# Antibody Fv variants against ribosomal silencing factor RsfS

The target was ribosomal silencing factor RsfS from Acidobacteriota.

Target sequence: MTLDSRLATVVDAARSKKAFRIRLVDVSQIASFTDTMAFMSGGSDRQNRAIAEAIEDALKLADERPISREGEANGNWVLLDYGNLVVHVMDEETRRHYNLEGLWSTGLELELPAETHPDSEVRS

Starting Fv, numbered sequentially along each chain: VH: QVQLVQSGAEVKKPGSSVKVSCKASGYTSNLYIISWVRQAPGQGLEWIGGILPALSAANYNAKFQGRVTITVDKSTTTAYMELSSLRSEDTAVYFCAREYPLSADEREVVWGQGTTVTVSS VL: DIQMTQSPSSLSASVGDRVTITCKASQSIDDNLAWYQQKPGKAPKFLIYAADRLASGVPDRFSGSGSGTDFTLTISSLQPEDFATYFCQQDNFVSGTFGQGTKLEIK

This is the structural model for those sequences.
């Protein structure tokens, strides 16, 4: 699965669970451990777990599984590591506290992929 | 029940390096921050830097940039802070601290006992 | 870099007094502020995070308030064990800058 296809899948899954403040940052020029970070928020620990689960389920359909998954027990910060993509699902307080977006603020913010239409309108 | 145990006191000459260890004992998770803070005799607290081990991502106080390296060995649950090109003003007690977000509204911060580093000719 | 300025540098108070310590950030840090208590020869003790939330095990006579640049630690009824130095900190992964400290002496 290409990185662009992965990003589209992640964003669509996150939107399906009403994630907000979704940001994609290309960090490939400033970090050695990944190429892209995705940041997003839910309104509760339960919603954050649901967002992360939806992302995991959607990528699993393409036979993609995370290298690691951290923080799901607490839900205030769920980290999914897919190698060339790291996904952060955080409540707003945790997101402000750690300020990872500030640490990589010299990265390139990417436009979000277009929202995928239901396939019931277009087949084959 | 996490406890942080730091390495013992060090006496160093100017120009040398010191590497302080901070070992977590008890149950730990992988999503946490380790910070390093020092306190010169009779002085306040000074943040040196921190690391997010899940990403191996470290960030440093600009004052120490170029002289400090913070790392973690996940297999031993041990963090390290190495400070090079030591000077007499680096004489201080060096602390590690571990922050773990227990829930959306609750954080746990645990401190090591401190490591005295003395830099003298 | 963000600077954190505490006032006063020191103060003396009697048991039972209400004590207020302030911390000012050089630019907005939202609610990313922690308070620590430190007694001589000891590691700092975590008191307050996110400006106004008490850490586990901290007595309810301690409270914090503020956001943006101006923050306050209040001890509502001073106890003898509250003799210590208090530090504010910008508390995030990007920066962990401490204030210079406020020494609280009990008369």

All structures and outcomes were computed, with each ranking decided by the score of a predicted interface rather than by an assay.

## The CDR3 loops near target H97 and Y98

The first variant combined light-chain N92→T and F93→W in CDR-L3 and ranked lower than the starting Fv, which remained the template. Light-chain W93 preserved the phenylalanine's packing against target Y98, L100 and L103 and added a hydrogen bond to the Y98 backbone. However, the threonine lost the asparagine's contact with target Y98, and light-chain N32 no longer bonded to the backbone of target R96. These losses may have outweighed the new bond.

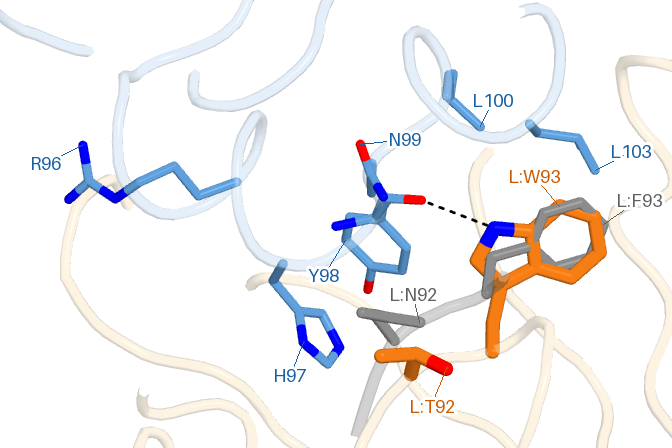
Light-chain N92→T and F93→W beside target H97, Y98, L100 and L103, with old side chains in gray, new ones in orange and target residues in blue. Throughout, dashed lines are the polar contacts of just the one model drawn; only those that persist from model to model count as bonds in the text.

Heavy-chain Y100→W with light-chain F93→I scored about level with the template and was not kept. Tryptophan, which lacks the tyrosine hydroxyl, gave up a hydrogen bond to target N74, while the smaller isoleucine retained target L103 but not Y98 or L100. Neither original side chain appeared essential, although new packing of heavy-chain L31 against target L79 may have compensated.

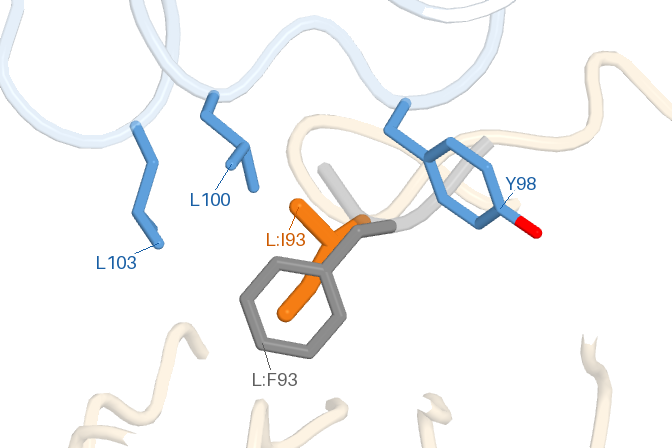
Light-chain F93→I with target Y98, L100 and L103.

Pairing heavy-chain L102→T with R107→Y also made little difference to the ranking, and the template stood. Heavy-chain residue 102 only grazed target N74 in either form. The arginine had formed a salt bridge with target E93 and had both hydrogen-bonded to and packed against H97. Tyrosine instead bonded to target T94 and lay against H97 and Y98, suggesting that a large polar ring could stand in for the charged side chain.

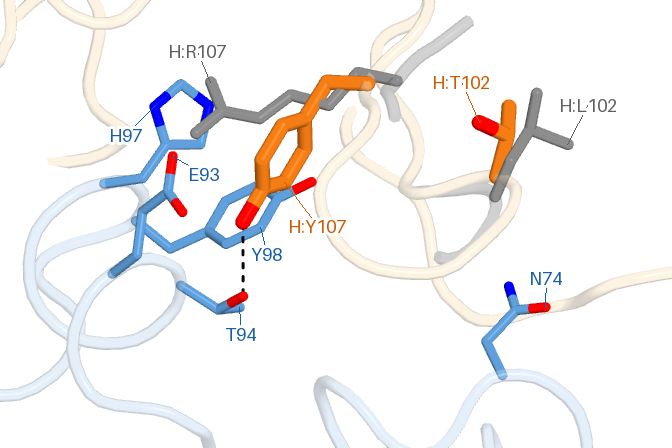
Heavy-chain L102→T and R107→Y with target N74, E93, T94, H97 and Y98.

A variant carrying heavy-chain L102→Y and light-chain D91→L was comparable to the template by the score and did not replace it. The tyrosine gained a backbone hydrogen bond to target N76. The new light-chain leucine reproduced the aspartate's packing and backbone hydrogen bond at target H97, so the carboxylate seemed dispensable.

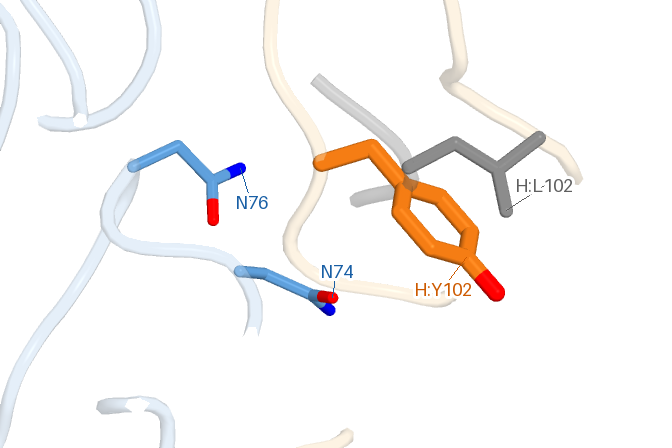
Heavy-chain L102→Y near target N74 and N76, with the old binder laid onto the new pose.

## The hydrophobic patch and target E70 and E93

With heavy-chain L52→Y and light-chain R53→Q, the Fv ranked far lower than the template. The CDR-H2 leucine had rested against target W77 and L100, and the CDR-L2 arginine had formed a salt bridge with target E93. The variant could not be placed reliably on the target, so its contacts were unknown. Crowding by the larger ring and loss of the charge pair were both plausible causes.

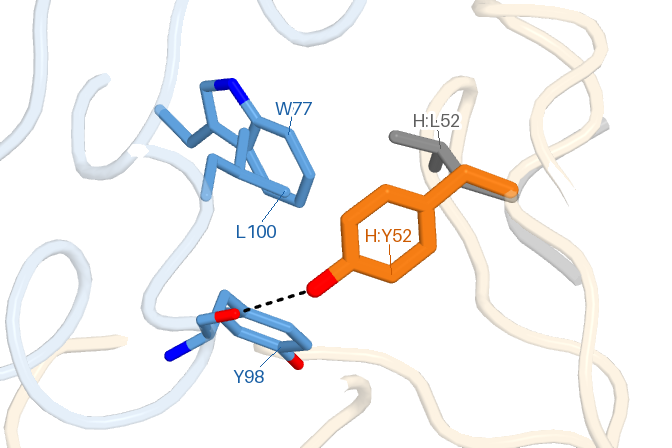
Heavy-chain L52→Y with target W77, Y98 and L100.

Heavy-chain L31→M and L55→Y together were inferior by the score. Methionine kept target E70 and W77 but lost G71, while tyrosine added target M37 and H88 to the leucine's contacts with F33, L79 and V86. Elsewhere, heavy-chain A57 parted from target W104, light-chain N32 from target R96, and light-chain N92 from target Y98. The added bulk may have gained local packing at the expense of the overall fit.

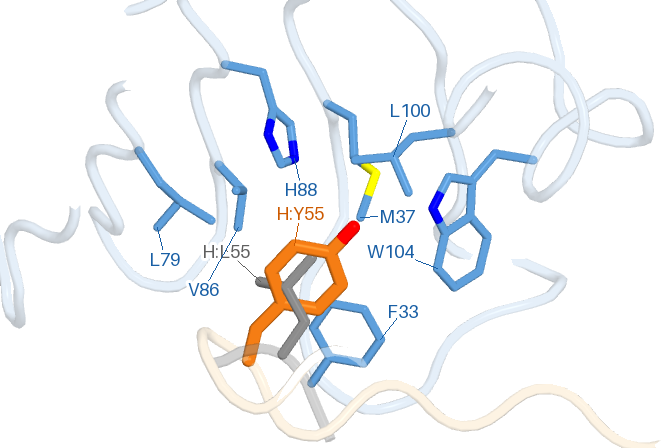
Heavy-chain L55→Y among target F33, M37, L79, V86 and H88.

The variant with heavy-chain N30→I and R107→K ranked below the template. Isoleucine still touched target E70 but could not make the asparagine's hydrogen bond. Lysine, though positive, lost the salt bridge to target E93 and scarcely reached H97. Because tyrosine had been tolerated here, a flat group resting against target H97 may have mattered more than charge, although the paired changes left this uncertain.

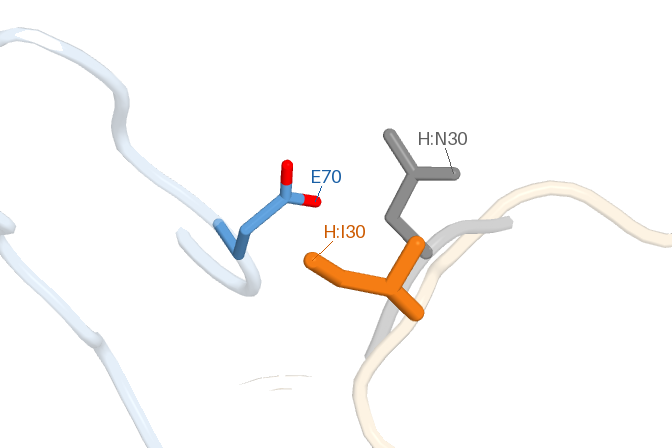
Heavy-chain N30→I beside target E70.

## The CDR3 loops from target N76 to L103

Heavy-chain A104→S with light-chain G96→S ranked higher and became the template. Heavy-chain residue 104 only skimmed target N76, D91 and E93 before and after, and light-chain residue 96 had no consistent target contact. Heavy-chain L31 gained packing against target L79, while light-chain N32 lost its bond to target R96. Both shifts had also occurred in the preceding, inferior variant, so the contacts did not explain the gain.

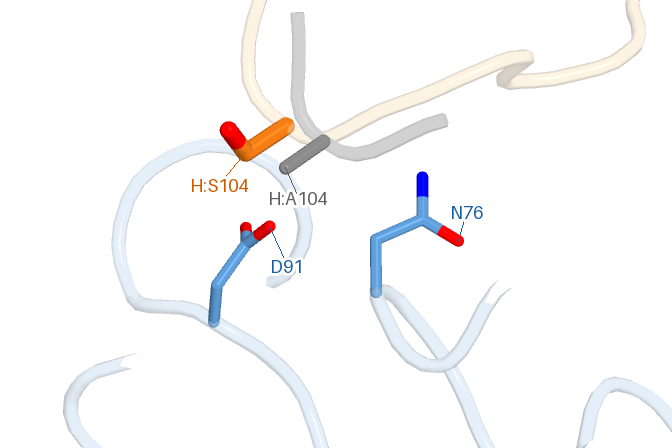
Heavy-chain A104→S near target N76 and D91.

On this template, heavy-chain A54→P and S103→D gave an inferior score. Proline settled against target E70, but aspartate lost the serine's backbone hydrogen bond to target N76. The bond from heavy-chain Y100 to target N74 and the salt bridge from heavy-chain R107 to target E93 also disappeared. Extra negative charge near an acidic surface may have displaced CDR-H3, though proline's rigid backbone could also have contributed.

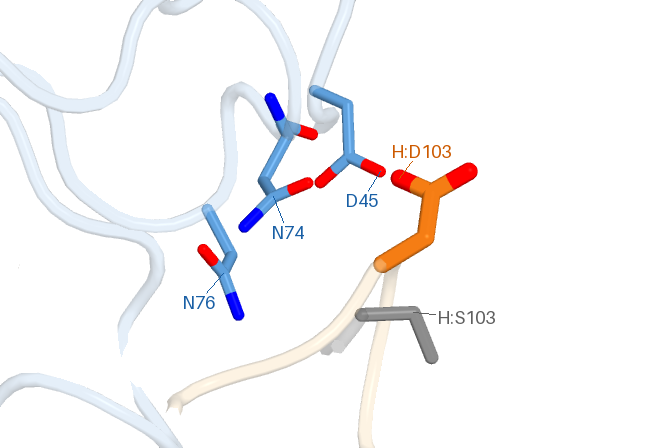
Heavy-chain S103→D with target D45, N74 and N76.

The reversion heavy-chain S104→A, combined with heavy-chain R107→P, ranked lower. Alanine made no lasting target contact, and proline gave up the arginine's salt bridge to target E93 and its hold on H97. Light-chain D91 also lost target H97, and heavy-chain E99 lost its hydrogen bond to target Y98. This again pointed to the value of enclosing target H97, although undoing the serine may have shared the blame.

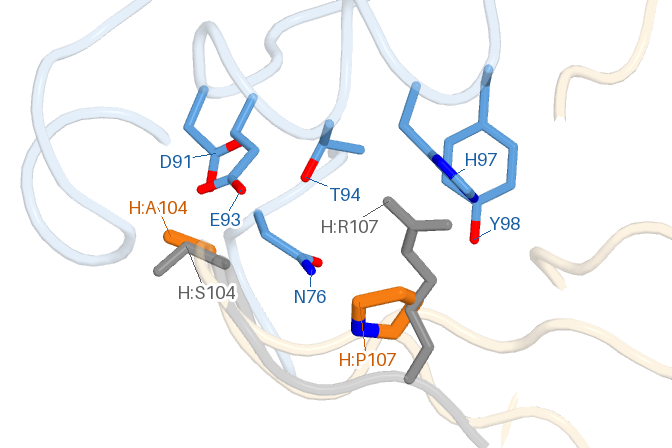
Heavy-chain S104→A and R107→P with target N76, D91, E93, H97 and Y98.

Heavy-chain P101→H and light-chain V94→L proved superior by the score, and both were carried forward. Histidine extended the proline's packing at target Y98 to include T94, and light-chain N92 gained a hydrogen bond to the target Y98 backbone. Leucine touched only target L103, whereas valine had also reached N99 and G102. A closer fit around target Y98 may have outweighed this and other losses, including light-chain F93 packing against target L100.

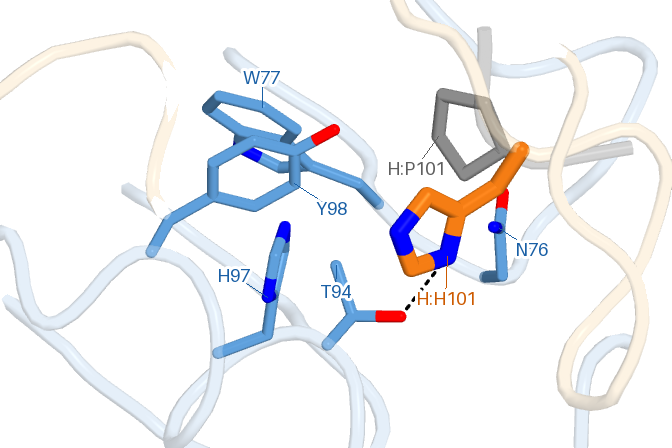
Heavy-chain P101→H among target N76, W77, T94, H97 and Y98.

Adding light-chain D91→G and S95→K produced a higher-ranking variant, which took over as the template. Glycine surrendered the aspartate's hydrogen bonds and packing at target H97, but the adjacent light-chain N92 now packed against that histidine and bonded to its backbone. Lysine, with its long aliphatic stem, lay against target L103, which serine had hardly reached. Glycine's flexibility may have let the loop resettle, but neither change was tested alone.

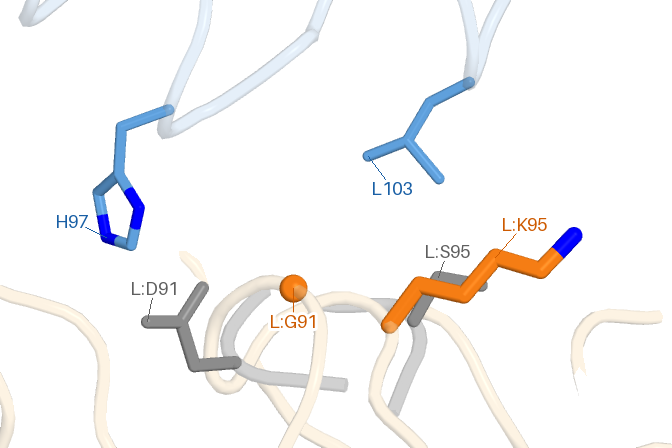
Light-chain D91→G and S95→K with target H97 and L103.

## Surfaces around target F33, N74 and E93

Heavy-chain A57→L with S103→H was far inferior to the template by the score. Leucine met target F33 and W104 just as alanine had, and the new histidine, like the serine, made only glancing contacts. Heavy-chain H101 lost its backbone bond to target N74 and its side-chain bond and packing at N76, gaining a backbone bond to N76 and contact with H97. Either larger residue might have forced this rearrangement, but the contacts did not clearly account for so large a drop.

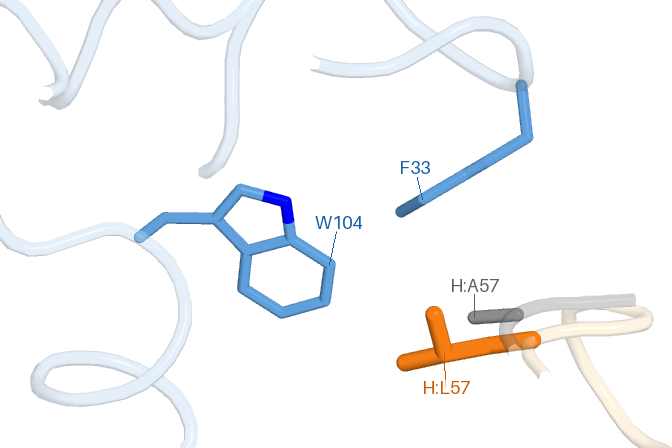
Heavy-chain A57→L beside target F33 and W104.

Heavy-chain N30→Y and light-chain R53→E lowered the ranking, so the template was retained. Tyrosine packed against target N74, while heavy-chain H101 lost its hydrogen bonds to target N74 and N76. Glutamate removed the salt bridge to target E93, which it would be expected to repel. A new salt bridge between heavy-chain K74 and target E70 apparently did not compensate.

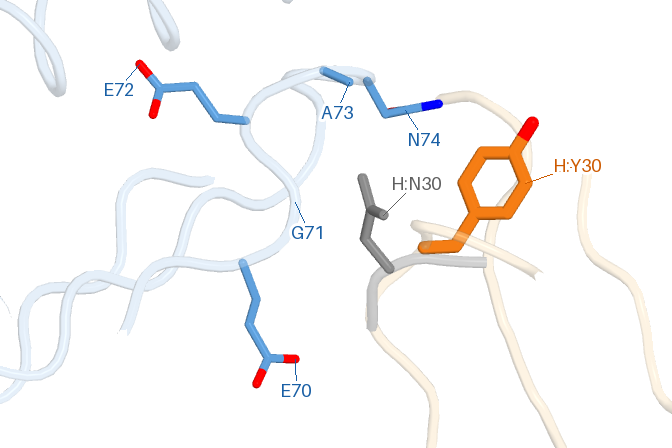
Heavy-chain N30→Y along target residues E70 to N74.

## The interface as a whole

The best design carried heavy-chain P101→H and A104→S with light-chain D91→G, V94→L, S95→K and G96→S. It ranked far higher than the starting Fv, and its interface was predicted with confidence.

Final sequence: VH: QVQLVQSGAEVKKPGSSVKVSCKASGYTSNLYIISWVRQAPGQGLEWIGGILPALSAANYNAKFQGRVTITVDKSTTTAYMELSSLRSEDTAVYFCAREYHLSSDEREVVWGQGTTVTVSS VL: DIQMTQSPSSLSASVGDRVTITCKASQSIDDNLAWYQQKPGKAPKFLIYAADRLASGVPDRFSGSGSGTDFTLTISSLQPEDFATYFCQQGNFLKSTFGQGTKLEIK

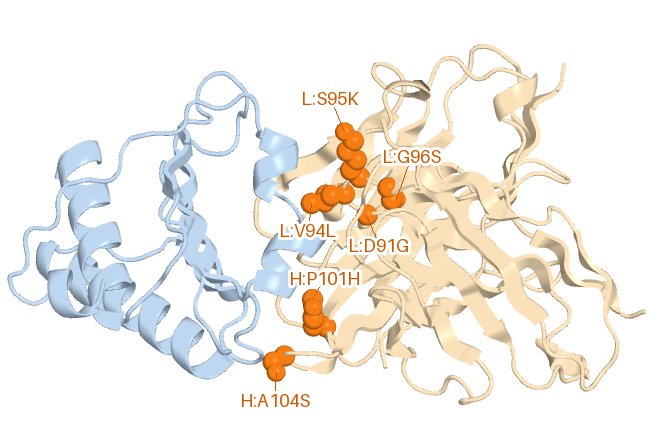
The whole final complex, with the target in pale blue, the binder in pale orange and side chains that differ from the start as orange spheres.

The predictions favored surrounding target H97 and Y98 with side chains able both to pack and to hydrogen-bond: heavy-chain E99, H101 and R107, and light-chain N92. Heavy-chain H101 also linked this region to target N74 and N76. On either side, light-chain R53 supplied a positive partner for target E93, and light-chain L94 and K95 covered target L103 with aliphatic surface. At the hydrophobic patch formed by target F33, W77, L79, V86 and W104, the preferred arrangement was leucine at heavy-chain 31, 52 and 55 and a small alanine at 57.

Because changes came in pairs, the features to avoid were inferred rather than isolated. The predictions disfavored variants with bulkier CDR-H2 residues, no positive charge at light-chain 53, aspartate or histidine in place of heavy-chain S103, or a residue at heavy-chain 107 that failed to lie against target H97.